Side-chain swaps in a minibinder against a T9SS type A sorting domain-containing protein

The starting design was a 79-residue, three-helix minibinder set against a T9SS type A sorting domain-containing protein from a Chlorobiota bacterium, or possibly one domain of it. All structures and effects on binding described here were computed by a model, and none was measured.

Target sequence: MKQALRILMWLGATVALWASWSSPPQTGSSPPILQPSLQQSDRRTIADSLPRENRIHSIRESNGEYLLVIELATDQMRLDIGVYNLLGKRVATVYQGRAAAGVREYPIPTAGLPNGIYICVVQGNGFRLAQKFALSR

Starting binder: SDEELERYEEEFKERIKRFYEENGREPSEEAMREMEKELHRFRKEALRRHYGDEDDEDDEEFQNFLTRFLIEELYDDFQ

Here is the predicted structure of the unmutated complex.
Amino acid sequence: MKQALRILMWLGATVALWASWSSPPQTGSSPPILQPSLQQSDRRTIADSLPRENRIHSIRESNGEYLLVIELATDQMRLDIGVYNLLGKRVATVYQGRAAAGVREYPIPTAGLPNGIYICVVQGNGFRLAQKFALSR
Amino acid sequence: SDEELERYEEEFKERIKRFYEENGREPSEEAMREMEKELHRFRKEALRRHYGDEDDEDDEEFQNFLTRFLIEELYDDFQ
């Protein structure tokens, strides 16, 4: 049980990072993946129809502001996103509440936090994801 | 004080660094469990001393998750 949970956590984080950078274009006459499905009668479609997974796409930094980008496979009734320091203390709340499936973006509140390493944890129904990030100002 | 918190966080990282120096890149599961226990005790004491004895009843399972995550995630910072 612990090993299965641990594996899922590791794979989840890795897949999220991999998916955000590995959207390569398809070339040539690639078959069904290229067509949206499109076709209303078939569930197979391009990236928009791939089975959605809960994942963290990225934490983007611009001008000292941090933006969390995630994907939710299903609607969440109680999504909880927090920031923790290295000692495991919750030091900020990014979001708590309902969230619809799909790609979501949340500003990470960093006011008052000293520079250092933090962990952003996204938790919802049946899943928990984490990503480390460095706050540097 | 922010200086005190920084000292605790540096000690936390130093313990992980020393763990990998002693155990190599792929520590045994037993070694990992022992390090988790050590870091869990360290974090609880550091939090108590820094934030006081306020009882945020931390979900122990959640804190174990964070500890294991940090042991493995900080490995690359020491290379």

Binder helices 1 and 2 gathered around a target loop bearing L86 and L87. Helix 3 laid F62, F65, L66, F69 and L70 across the target's strands, over Y84, I119, V121 and A130, while its acidic residues paired with target R6, R128 and K132. Each round altered the best design so far, called the reference.

Round 1. F12Q+F69M replaced two binder phenylalanines: F12 had rested on target L87, and F69 on target I119, A130, Q131 and K132. The variant scored below the reference. Q12 hydrogen-bonded to the backbone of target L86, while M69 kept only I119 and A130. The new bond probably did not repay the lost aromatic packing.

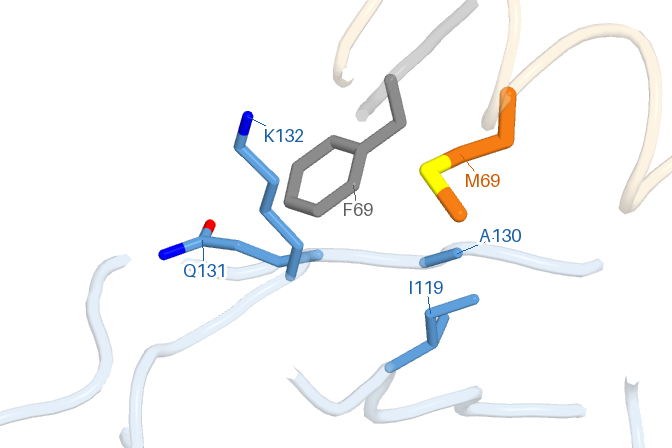
F69M beside target I119, A130, Q131 and K132, with the old side chain gray, the new one orange and target residues blue. Each close-up shows one of several predicted models, with close polar atoms joined by dashes; the discussion ignores those that don't recur across predictions.

Round 2. L5T+F65W changed a leucine lying against target L87 and a ring covering target V121, R128 and A130. By the model, binding became less likely. W65 kept those partners and added target W10, but T5 had no steady contact, and binder E72 lost its salt bridge to target R6. Either swap could have been responsible.

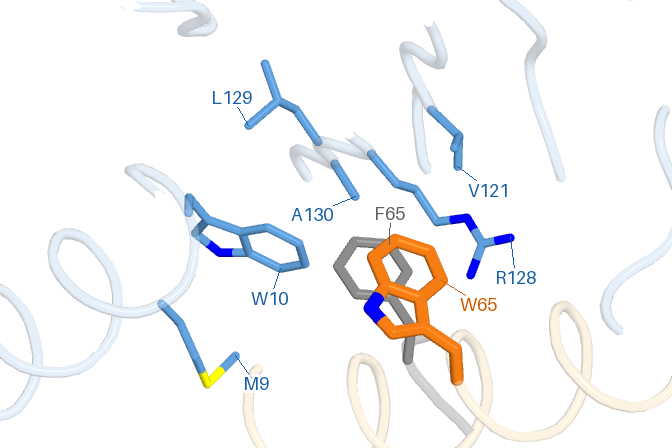
F65W with target W10, V121, R128 and A130.

Round 3. In R43Y+E73Y, the arginine had packed against target L87 and hydrogen-bonded to its backbone, and the glutamate had leaned on target K132. This pair scored far below the reference. The model could not place the binder with confidence, leaving no contacts to interpret, though two bulky rings may have been hard to accommodate.

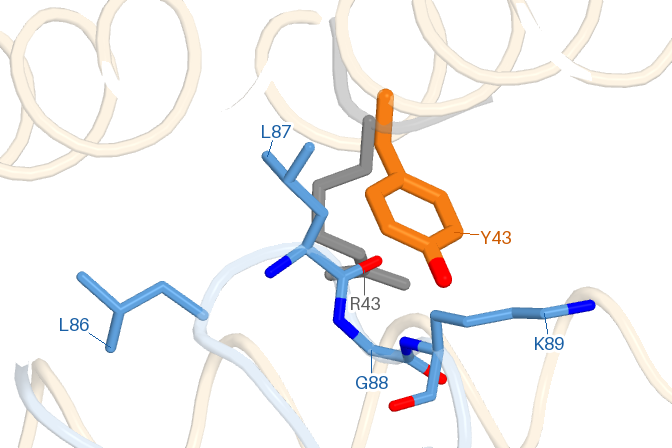
R43Y near target L86, L87, G88 and K89, with the variant laid onto the earlier pose.

Round 4. E6A+L70I altered one residue without steady target contact and another, L70, that sat on target L86 and I119. The design scored above the reference and replaced it. I70 kept the same partners and A6 remained out of contact, while binder D2, F42 and L66 picked up target P114, L87 and G88, respectively. Isoleucine's shape or alanine's preference for helices may have improved the seating.

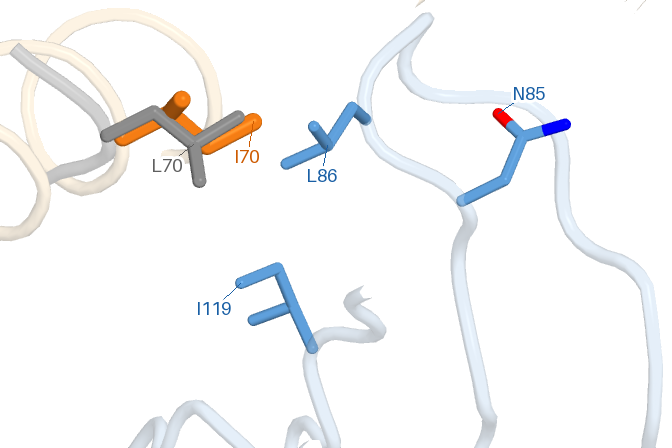
L70I with target N85, L86 and I119.

Round 5. E9M+F62W+D77A replaced E9, against target L86; F62, against target Y84, V121 and R128; and D77, salt-bridged to target K132. The model judged the result far less likely to bind. M9 moved to target N85, W62 reached nothing new, and A77 only grazed K132. The lost charge pair and the larger ring were both plausible costs.

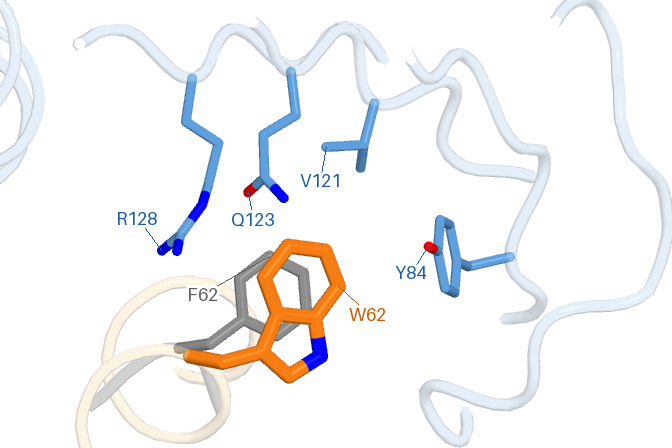
F62W with target Y84, V121, Q123 and R128, the old binder laid onto the new pose.

Round 6. E9V+L66K involved E9, on target L86, and L66, which covered target Y84, G88 and I119. The score fell far below the reference's. V9 kept its partner and K66 hydrogen-bonded to the backbone of G88, but the pose shifted and binder Q63 lost its own bond there. A charge probably suited this largely hydrophobic patch poorly.

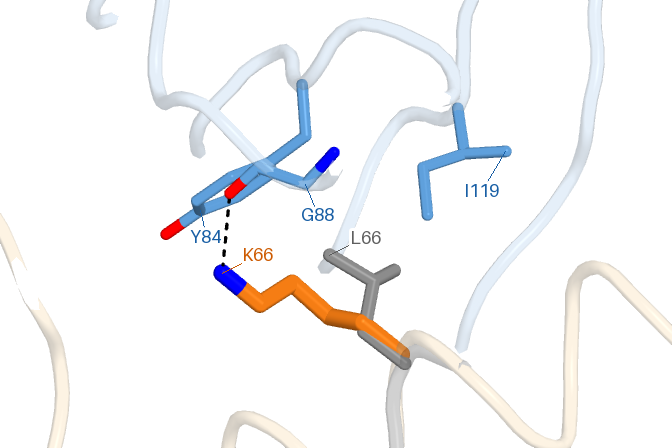
L66K with target Y84, G88 and I119, the old binder laid onto the new pose.

Round 7. Before D2G+F69V+D77N, D2 had touched target P114, F69 had spanned target I119, A130 and Q131, and D77 had paired with target K132. The swaps made binding less likely, by the model. G2 lost contact, V69 reached only A130, and N77 offered a hydrogen bond in place of a salt bridge. As in round 1, position 69 covered less without its ring, which may have contributed.

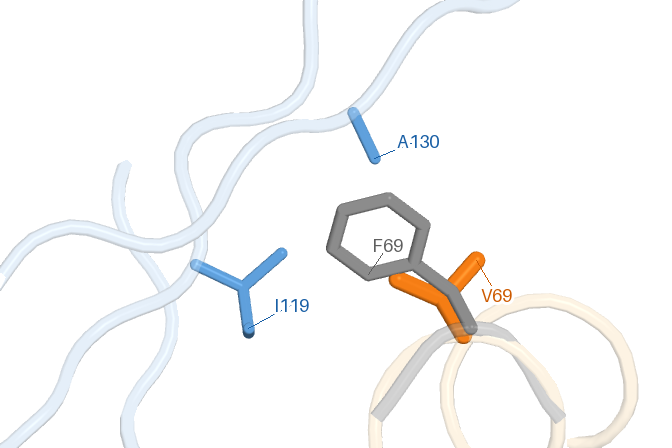
F69V with target I119 and A130, the old binder laid onto the new pose.

Round 8. F12I+D58H+E61L changed F12, on target L87; D58, which brushed target G88; and E61, salt-bridged to target R128. The variant scored about level with the reference, which was kept. I12 switched to target L86, H58 had no steady partner, and L61 scarcely met R128. The salt bridge appeared dispensable, perhaps because binder L5 and A46 gained packing on L87.

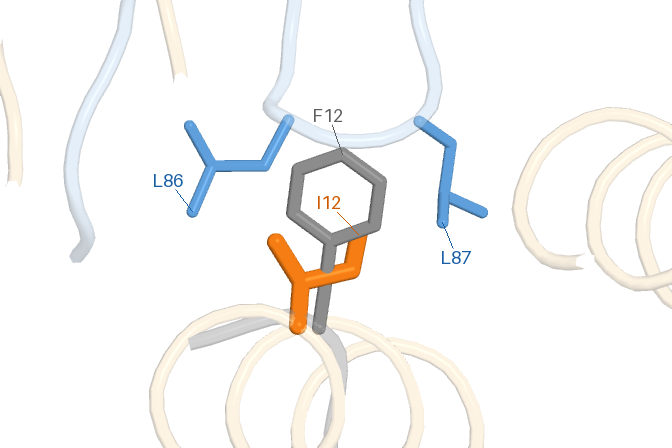
F12I with target L86 and L87, the old binder laid onto the new pose.

Round 9. F65S+L66H put polar residues where F65 had lain on target R128 and A130, and L66 on target Y84, G88 and I119. Binding was predicted to be far less likely. S65 hydrogen-bonded to R128 but left A130, and H66 retained the leucine's neighbors. Together with round 6, this suggested that the middle of helix 3 needed hydrophobic side chains.

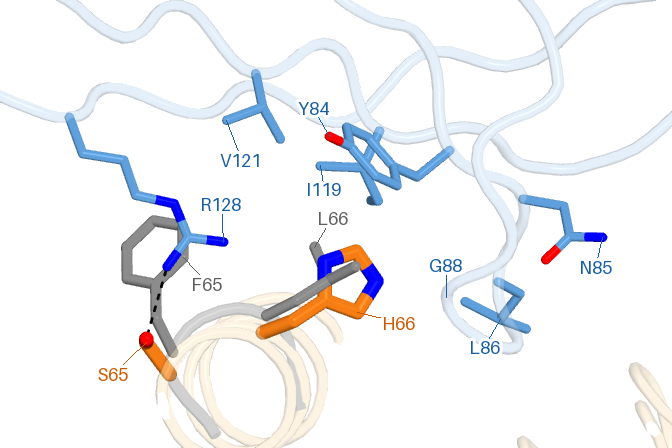
F65S+L66H with target Y84, G88, I119, V121 and R128.

Round 10. F12N+E73I exchanged the ring on target L87 and the glutamate alongside target K132. The design scored far below the reference. N12 lost steady contact, I73 packed against target L86, I119 and K132, and the pose moved. Losing hydrophobic cover at 12 or the acid at 73 could each have outweighed the added packing.

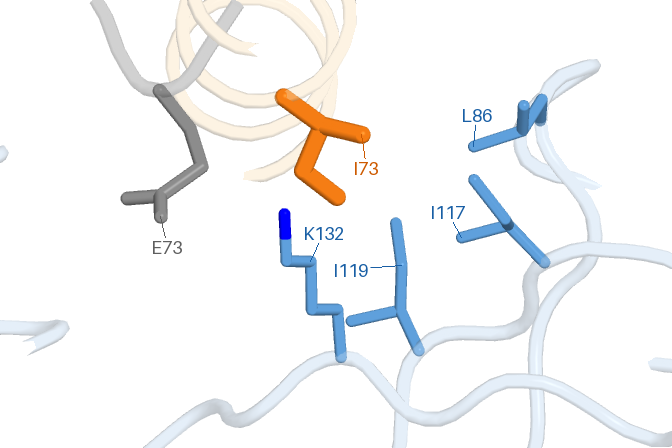
E73I with target L86, I117, I119 and K132, the old binder laid onto the new pose.

Round 11. D2E+L47Q+D55M altered D2, on target P114; L47, on target L87 and K89; and D55, which had no steady partner. By the model, this combination was much less likely to bind. E2 and M55 behaved like their predecessors, whereas Q47 gave up K89 and hydrogen-bonded to the backbone of L87. An amide may have been a poor neighbor for that leucine's side chain.

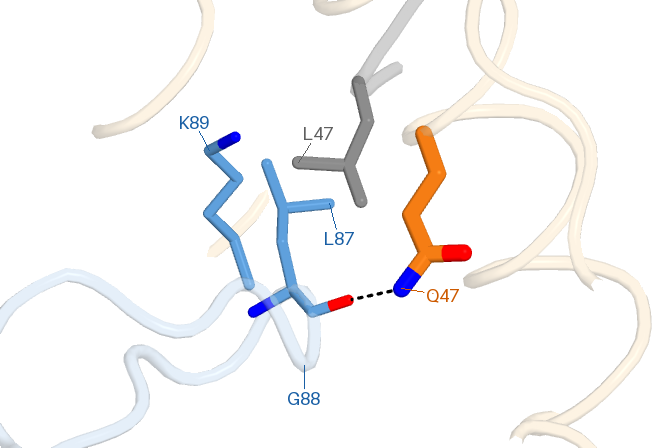
L47Q with target L87, G88 and K89.

Round 12. R43A+F65W shortened the arginine that had packed on and hydrogen-bonded to target L87, and enlarged the ring on target R128 and A130. The variant scored above the reference and was carried forward. A43 still touched L87, W65 added target V121, and binder E54 paired with target K89. Since F65W also featured in round 2, any benefit from it probably depended on the accompanying residues.

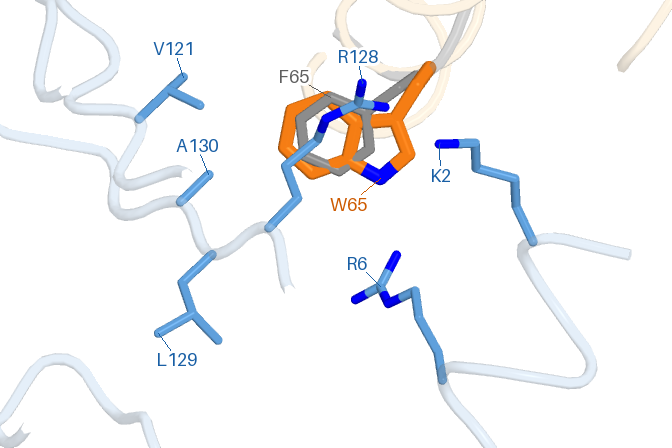
F65W with target V121, R128 and A130, the old binder laid onto the new pose.

Round 13. K13V+M32L changed a lysine resting on target L86 and a methionine with no steady target contact. The predicted likelihood of binding was essentially unchanged, and the reference stood. V13 only skimmed L86 and L32 stayed clear, suggesting that the lysine's packing mattered little.

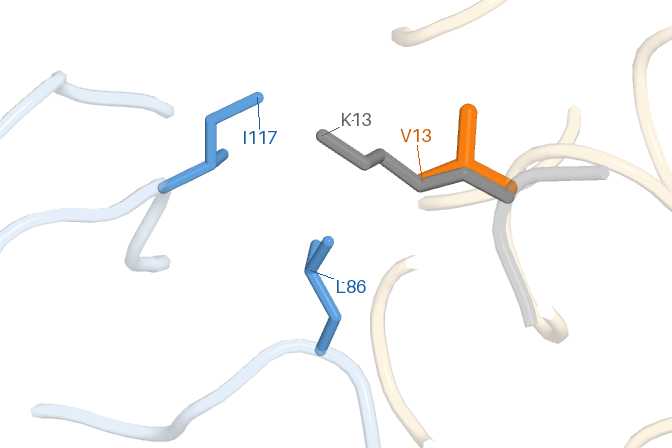
K13V with target L86 and I117.

Round 14. In E29M+Y51T+E61K, E29 had lacked a steady partner, Y51 had lain against target K89, and E61 had paired with target R128. The result scored below the reference. M29 and K61 made no lasting contact, T51 hardly reached K89, and binder E54 lost its bridge to that lysine. Because leucine had been tolerated at 61, repulsion from R128 or the looser hold on K89 seemed likelier causes than the missing E61 bridge.

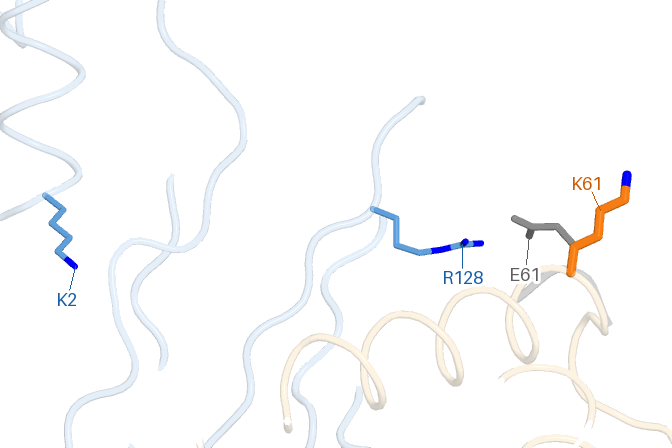
E61K with target K2 and R128.

Round 15. F12L+A43R+W65F reversed round 12 and also changed F12, then on target L86 and L87. A43 had touched L87, and W65 had covered target V121, R128 and A130. The model rated binding less likely. R43 regained its backbone hydrogen bond, but F65 lost V121 and L12 kept only L86. This was consistent with a benefit from A43 and W65 together, though F12L confounded the comparison.

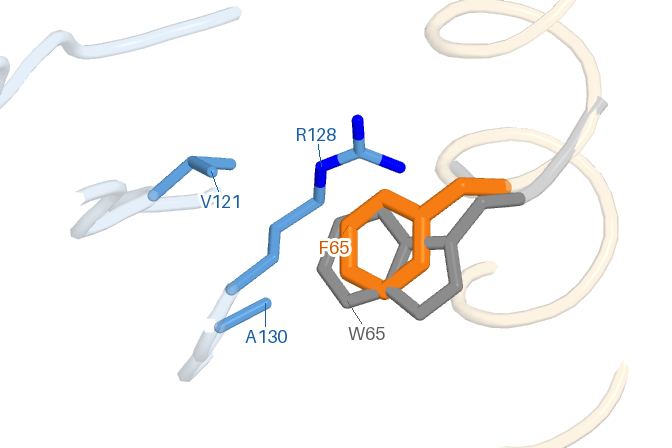
W65F with target V121, R128 and A130, the old binder laid onto the new pose.

Round 16. Y20V+D58E+D76E changed three residues that had no steady target contact. The design scored above the reference and took its place. E58 hydrogen-bonded to target Y84 and formed a salt bridge with target R90, E76 grazed target K2, and V20 remained out of contact. Binder E73 also paired with target K132. The longer reach of E58 was the likeliest explanation, although it was not tested alone.

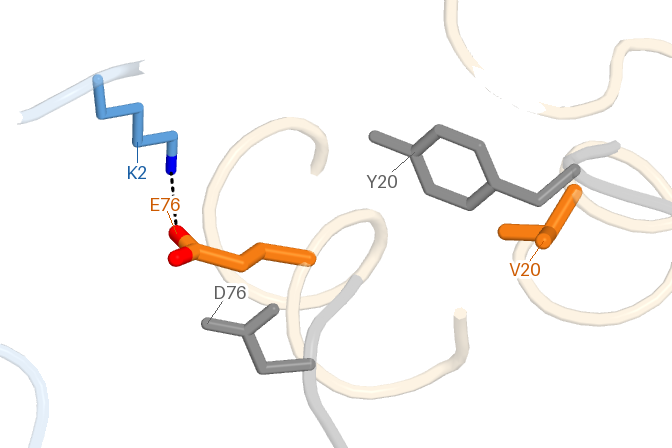
D76E+Y20V, with target K2 drawn.

Round 17. E9L+E54Q removed two acids, E9 lying on target L86 and L87 and E54 bridging to target K89. The variant was about as likely to bind as the reference, by the model, and was not adopted. L9 packed on the same leucines and Q54 hydrogen-bonded to K89, so these contacts apparently did not require a charge.

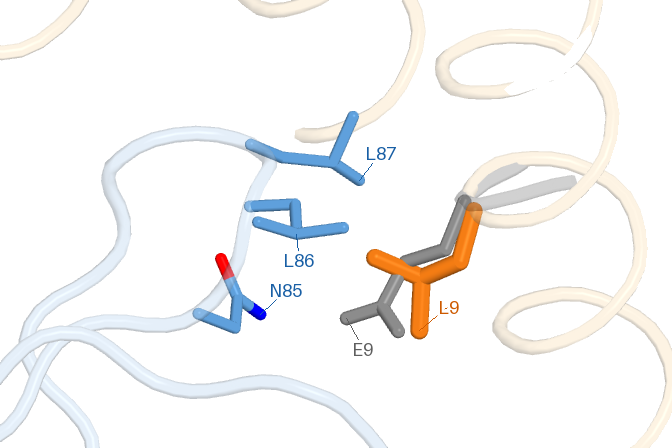
E9L with target N85, L86 and L87.

Round 18. L5V+T67M changed L5, by then only brushing target N85 and L87, and T67, which had no steady contact. The score stayed close to that of the reference, which was retained. V5 was equally peripheral and M67 found no partner, which probably explained the lack of effect.

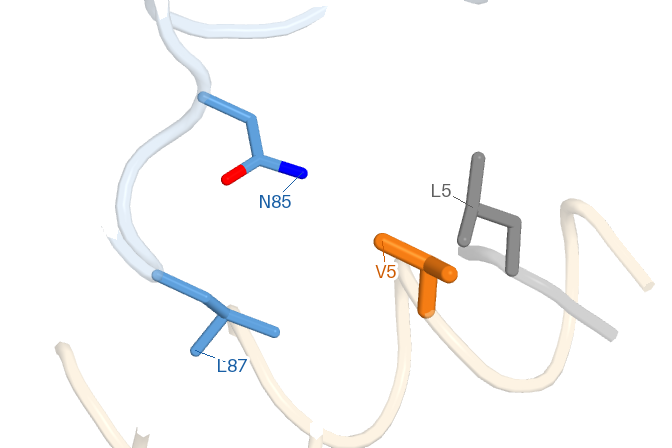
L5V with target N85 and L87.

The best design overall came from round 16 and carried E6A+Y20V+R43A+D58E+F65W+L70I+D76E. It scored far above the starting design, with a confidently predicted interface.

Final binder: SDEELARYEEEFKERIKRFVEENGREPSEEAMREMEKELHRFAKEALRRHYGDEDDEEDEEFQNWLTRFIIEELYEDFQ

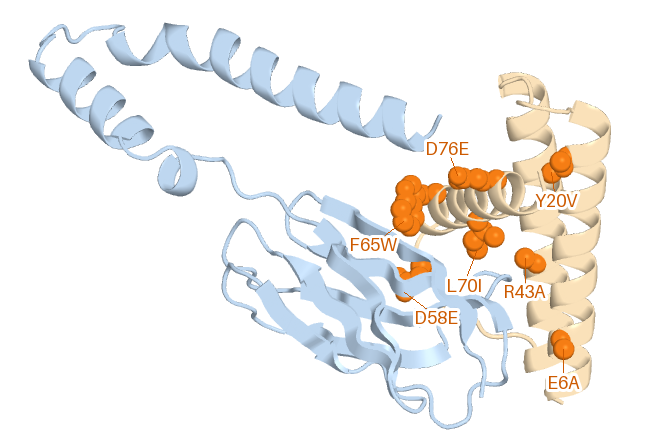
The final complex, with the target pale blue, the binder pale orange and side chains that differ from the start as orange spheres.

The predictions favored hydrophobic cover for two parts of this target, although swaps were always made in groups and individual preferences remained inferences. Around the target's L86–L87 loop, they favored phenylalanine at binder position 12 (isoleucine was tolerated), a small residue at 43, leucine at 47 and isoleucine at 70. Over target Y84, I119, V121 and A130, they favored phenylalanine at 62 and 69, leucine at 66, and tryptophan at 65 when paired with A43.

At the basic rim, the predictions favored acids long enough to reach: binder E58 for target R90 and Y84, and binder E73 and D77 for target K132. Binder Y51 was best kept against target K89, while neutral residues were tolerated at 54 and 61. The model disfavored designs with polar residues at 12, 47, 65 or 66, smaller side chains at 69, a positive charge facing target R128, or no acid at 73 or 77, even when they gained new hydrogen bonds.